Student: The target is a YhbY family putative RNA-binding protein from Bacillota: MLTNKQKKYLRSEAHSLNPIFQIGKDGTSTKQINSINDALKVKELIKVKLLGTCPQSINEVSIDICSKTRAEVVHIIGHTIILYKQSEKRIYKLP

The starting binder is a nanobody: DVQLQASGGGSVQAGGSLRLSCVASQNLFIHAVLGWYRQVPGSQRERVALIVEDSTLYAGSVEGRFTISRDNAKNSIYLQMNNLKPEDSAVYYCRAYNNDDYWGQGTQVTVSS

Predicted starting complex, target first:
């Protein structure tokens, strides 16, 4: 589980990132969850955006993604979720 | 409706090289997870290489020998396969995730010893 210091570091690193995924009318389907998990393996730190067509709340999306990928929420701002999961590449050096 | 067309497979002797190509019928590559997978009959498809934006990930068995790349202007991704081994023989599939999951039809790679 990320400490508050680690979350602050990752939020700073995420500032310049753009959302890779947009969760639309199908919500967090199995295919979408698998895509997010693969992207986490490649990049460790990503942004996911909810579209207005998404039938789930941002909290429901966050819970579903994290429970199924074992990612952690770094921050939620507006309709965007910042997610982190350490990969074998160890791209980010957490404080 | 998006279609992915894979090509570039063939037969080659061990130590040789091949370059696989995958072209999309529409421009959906910009914010997708893109990749190559391979399958030997009777087995599940295994991940070979992924590219997300400008970051890449390789299966350990191919790292240092294979290179995934993309050309957004041509709606294409590539897999450069060097120092091929008989165990690399498989049908290779390209894949693109946007908000949906798209697979190419596959291209056969056969490496003889």
């Amino acid at each position: 589980m990320l400490t508050n210091k680690q979350k602050k570091y990752l939020r700073s690193e995420a500032h310049s990132l753009n959302p890779i995924f947009q969760i639309g009318k199908d919500g967090t389907s199995t295919k979408q969850i698998n895509s997010i998990n693969d992207a986490l393996k490649v990049k460790e730190l990503i942004k996911v955006k909810l579209l207005g067509t998404c039938p789930q709340s941002i909290n429901e999306v966050s819970i579903d993604i994290c429970s199924k990928t074992r990612a952690e929420v770094v921050h939620i701002i507006g309709h965007t979720i910042i997610l982190y999961k350490q990969s074998e590449k160890r791209i980010y050096k957490l404080p | 409706d998006v279609q992915l067309q894979a090509s570039g497979g063939g037969s080659v002797q061990a130590g040789g090289s091949l370059r696989l190509s995958c072209v999309a019928s529409q421009n959906l590559f910009i914010h997708a997870v893109l990749g190559w997978y391979r399958q030997v009959p009777g087995s599940q498809r295994e991940r070979v290489a992924l590219i997300v934006e400008d970051s890449t990930l390789y299966a350990g068995s191919v790292e240092g020998r294979f290179t995934i790349s993309r050309d957004n202007a041509k709606n294409s991704i590539y897999l450069q396969m060097n120092n091929l081994k008989p165990e690399d023989s498989a049908v290779y599939y390209c894949r693109a995730y946007n908000n949906d999951d798209y697979w190419g039809q596959g291209t056969q790679v056969t490496v003889s010893s």

Where do they meet?

Tutor: Mostly along a target helix. Binder V33, L50, V52 and L57 cover a patch around target A39 and V42. Binder R47 and E53 form salt bridges with target D38 and K43 respectively, and binder T56 makes a backbone hydrogen bond to target loop residue K89. Numbering is sequential, not by an antibody scheme. Every structure and binding outcome here is predicted, and none is measured.

Student: What happens with V to I at position 33, V to Q at position 52 and Y to L at position 97?

Tutor: Predicted affinity falls sharply. Originally, binder V33 touches target F21 and A39, V52 touches target A39, V42 and K43, and Y97 touches target S35. The variant has no reliable placement, and no single mutation can be blamed.

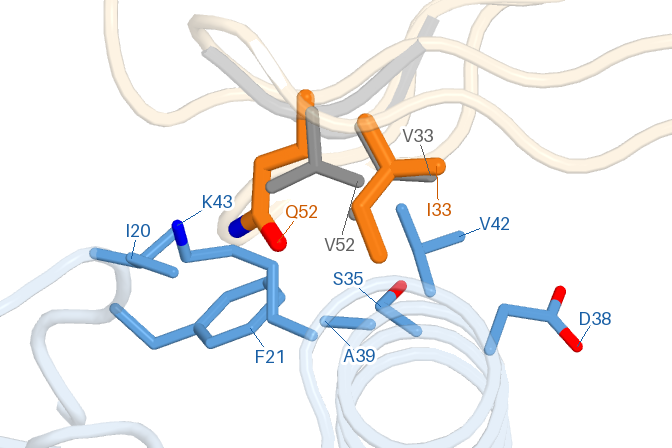
V to I at position 33 and V to Q at position 52, overlaid on the earlier pose near target F21, A39 and V42, with old side chains gray, new ones orange and target residues blue. Only one of the repeated predictions is pictured each time, with dashes for its possible hydrogen bonds; the text goes by what most predictions agree on, which may be fewer bonds.

Student: And S to I at position 55 with T to D at position 56?

Tutor: That comes out far behind in the prediction. In CDR2, S55 only grazes target V42 and K43, while T56 bonds to target K89. Aspartate might seem suited to a nearby lysine, but no dependable pose emerges.

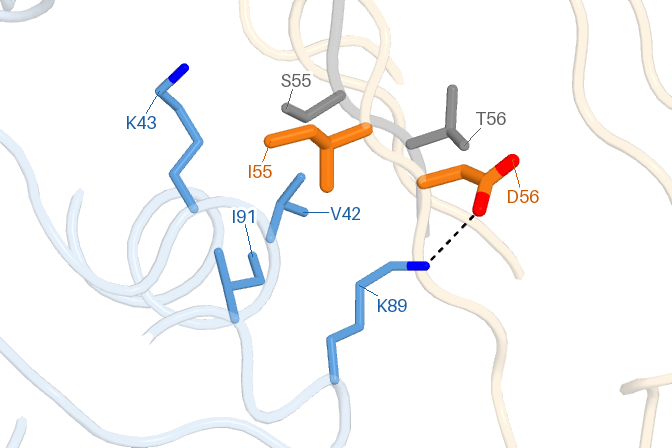
S to I at position 55 and T to D at position 56, beside target V42, K43 and K89.

Student: E to P at position 53?

Tutor: Predicted affinity falls steeply, and the pose becomes uncertain. Proline removes the charge paired with target K43 and may also distort CDR2.

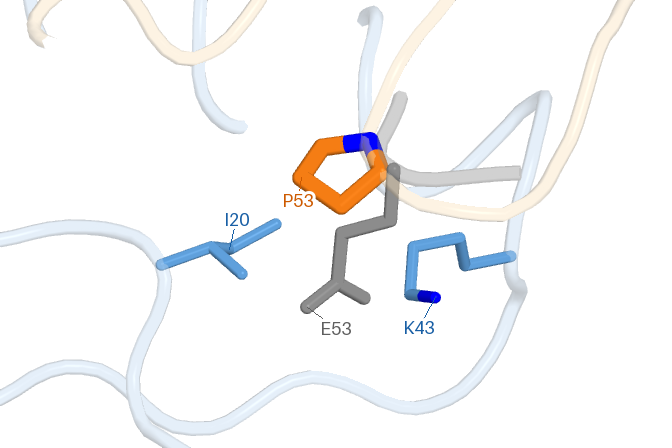
E to P at position 53, near target I20 and K43.

Student: What about Y to F at position 97, in CDR3?

Tutor: It comes out behind in the prediction. Phenylalanine keeps target S35 and reaches target F21, K31 and Q32, while binder R95 gains bonds to target S35 and D38. These added contacts don't explain the decline.

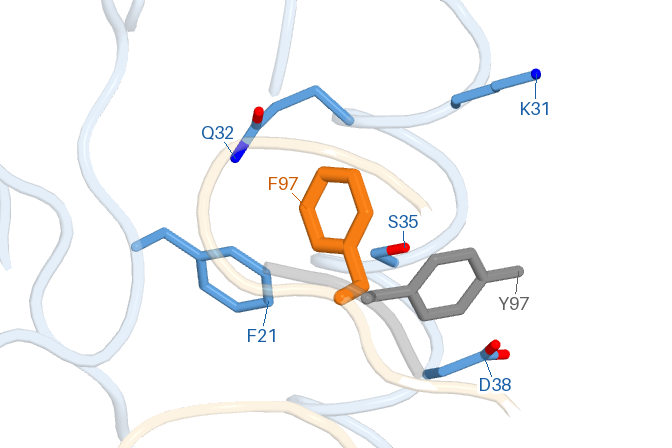
Y to F at position 97, with target F21, K31, Q32 and S35.

Student: L to F at position 50, plus T to V at position 56?

Tutor: Predicted affinity falls. Binder F50 still lies against target D38 and V42, and V56 keeps the backbone bond. Binder S55 gains contact with target V42, but L57 loses target K89. Perhaps CDR2 shifts, through either mutation.

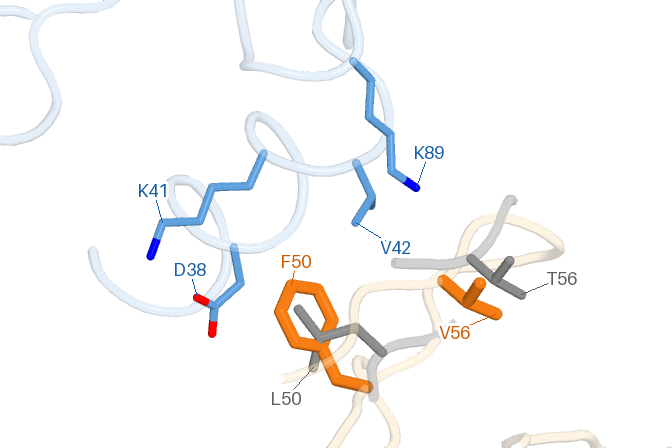
L to F at position 50 and T to V at position 56, near target D38, V42 and K89.

Student: L to S at position 50?

Tutor: The prediction puts it far behind, with no trustworthy pose. Small, polar serine probably cannot replace leucine's cover over target D38 and V42.

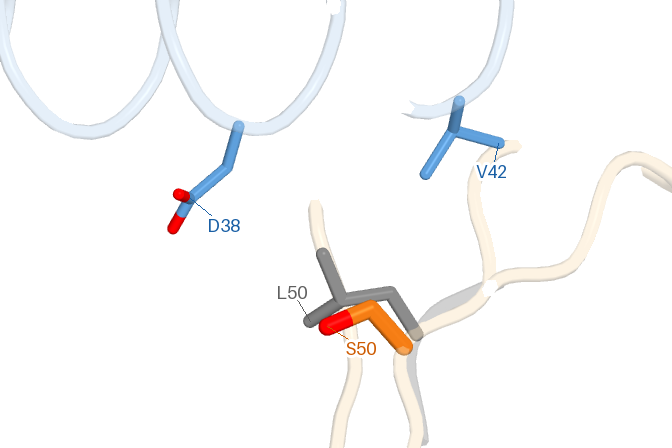
L to S at position 50, facing target D38 and V42.

Student: How about S to E at position 55 with T to G at position 56?

Tutor: Predicted affinity rises, and this replaces the starting design as the incumbent, our best so far. Where serine merely brushed the target, E55 rests against target V42 and K43 and forms a salt bridge with K89. Binder G56 keeps the backbone bond, which needs no side chain, and binder N99 gains a hydrogen bond to target S29. This step cannot separate the two mutations.

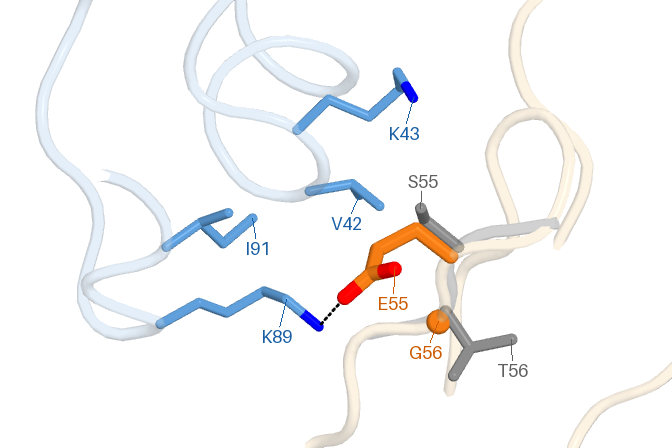
S to E at position 55 and T to G at position 56, beside target V42, K43 and K89.

Student: F to S at position 29, E to S at position 55 and Y to K at position 97?

Tutor: Together they come out ahead in the prediction, and all three carry forward. Binder K97 replaces tyrosine's hydrogen bond to target D38 with a salt bridge and hydrogen-bonds to target N34. Binder V33 gains contact with D38, while binder R47 and position 55 lose their salt bridges. Position 29 has no consistent contact either way. The new charge pair is a plausible cause, but isn't isolated.

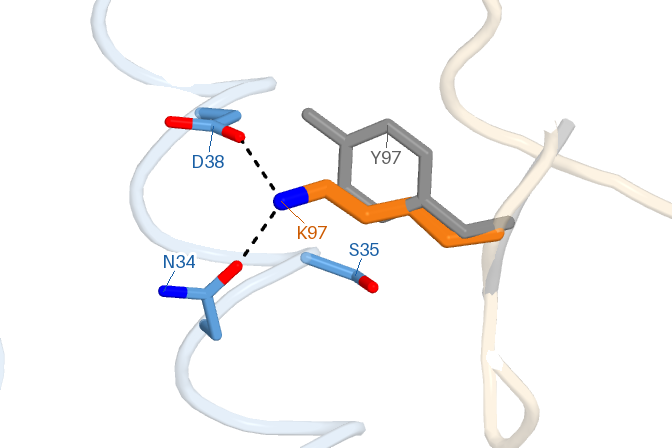
Y to K at position 97, with target N34, S35 and D38.

Student: H to F at position 31?

Tutor: Predicted affinity rises, so F31 joins the incumbent. Neither residue steadily touches the target, so contacts don't explain it. An effect on CDR1's shape is one possibility.

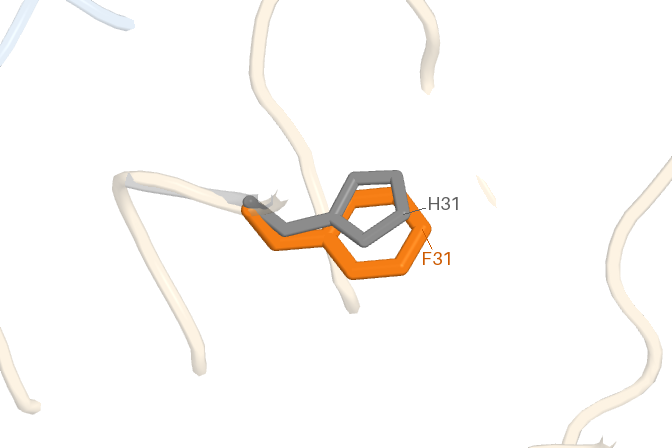
H to F at position 31, with no target residue close enough to draw.

Student: G to T at position 56, with K to R at position 97?

Tutor: This pair comes out behind in the prediction. The backbone bond to target K89 and the salt bridge to target D38 survive, and arginine adds a hydrogen bond to target S35. However, binder V33 loses target S35 and binder N98 loses target F21, suggesting looser packing nearby.

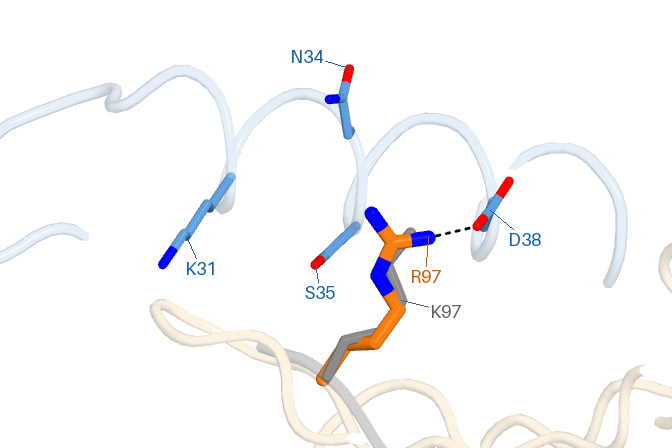
K to R at position 97, near target N34, S35 and D38.

Student: And G to T at position 56 alone?

Tutor: Predicted affinity falls sharply, with no reliable pose. Glycine's flexibility or small size may suit the approach to target K89. Yet threonine keeps that backbone bond in the starting design and alongside binder R97, so its cost seems to depend on context.

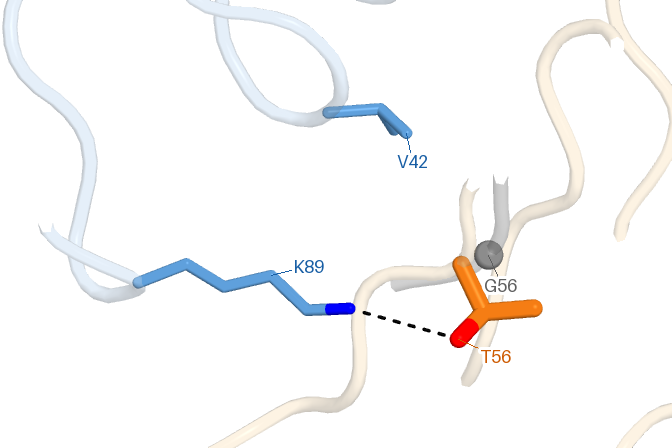
G to T at position 56, beside target V42 and K89.

Student: G to E at position 56?

Tutor: It lands far behind in the prediction and cannot be placed with confidence. Target K89 is bound here through the backbone, and offering an opposite charge apparently doesn't compensate for losing glycine.

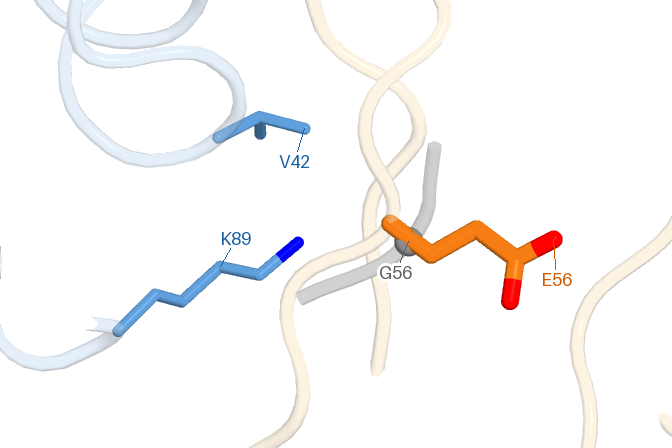
G to E at position 56, overlaid on the earlier pose near target V42 and K89.

Student: S to H at position 55 and L to V at position 57?

Tutor: There is a large fall in predicted affinity, and the placement is unclear. Binder S55 hardly engages, whereas L57 spans target K41, V42, E88 and K89. Valine may be too short, though histidine could also interfere.

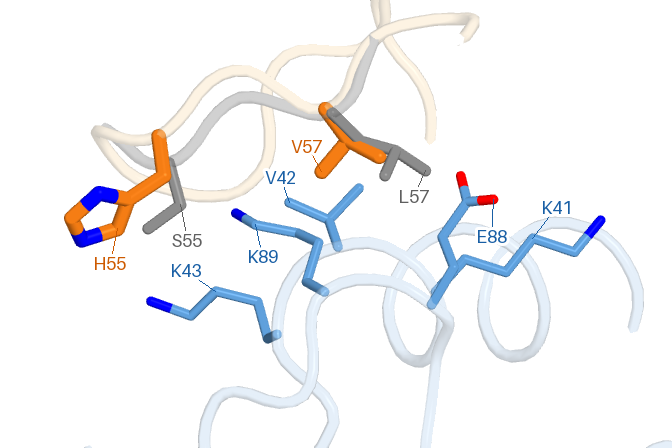
L to V at position 57 and S to H at position 55, overlaid on the earlier pose near target K41, V42 and K89.

Student: V to Q at position 33, with D to E at position 101?

Tutor: They come out far behind in the prediction, without a settled pose. Binder V33 sits against target S35, D38 and A39, while D101 just skims target K31. That makes the longer, polar glutamine the likelier cause, though unproven.

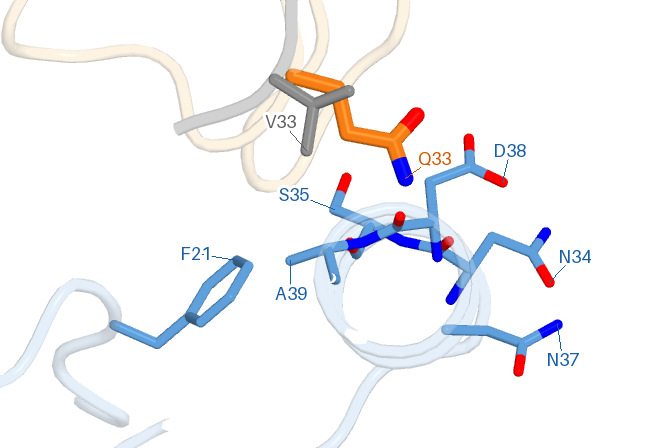
V to Q at position 33, overlaid on the earlier pose near target S35, D38 and A39.

Student: V to T at position 52 and E to D at position 53?

Tutor: Predicted affinity falls steeply, leaving no convincing pose. Threonine would bring a hydroxyl against nonpolar target A39 and V42, and aspartate may lack glutamate's reach to target I20 and K43. Either could matter.

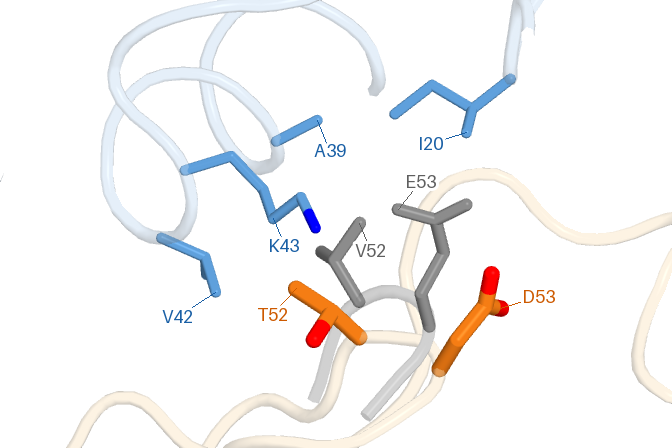
V to T at position 52 and E to D at position 53, overlaid on the earlier pose near target I20, A39, V42 and K43.

Student: V to S at position 52, E to Q at position 53 and L to M at position 57?

Tutor: This step trails the incumbent by a wide margin in the prediction. It alters two side chains around target V42 and removes the charge facing target K43. With no dependable pose and three mutations at once, their shares are unknown.

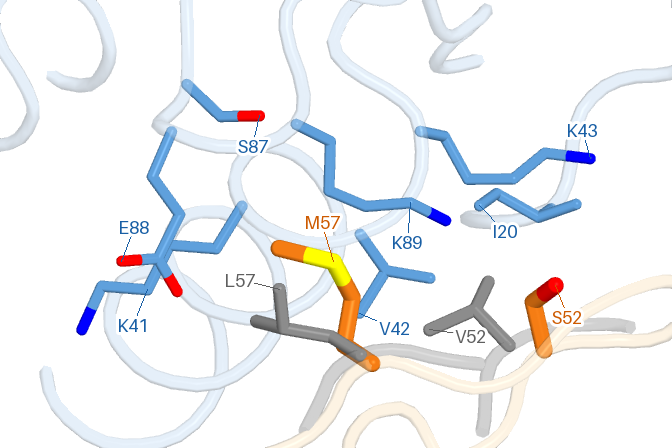
L to M at position 57 and V to S at position 52, overlaid on the earlier pose near target V42, K43 and K89.

Student: Which design is best overall?

Tutor: The incumbent with S29, F31, G56 and K97, which comes out far ahead of the start in the prediction and has a confidently modelled interface: DVQLQASGGGSVQAGGSLRLSCVASQNLSIFAVLGWYRQVPGSQRERVALIVEDSGLYAGSVEGRFTISRDNAKNSIYLQMNNLKPEDSAVYYCRAKNNDDYWGQGTQVTVSS

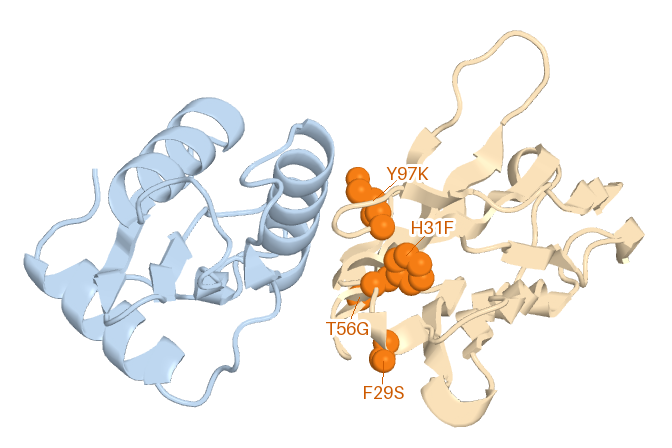
The final complex, with the target pale blue, the binder pale orange and side chains that differ from the start as orange spheres.

Student: So what does this target want from a binder?

Tutor: The predictions favor aliphatic side chains around target A39 and V42, supplied by binder V33, L50, V52 and L57. Complementary charges flank them: binder E53 for target K43, and binder K97 for target D38. Glycine is favored at binder position 56, beside target K89, and binder A32 and N98 cover target F21. Binder F31 is favored too, despite lacking steady contact.

They disfavor serine at binder position 50, proline at 53, phenylalanine at 97, and threonine or glutamate in place of G56. Polar replacements at 33 or 52, and shorter side chains at 53 or 57, also look risky, though that evidence comes only from combined mutations.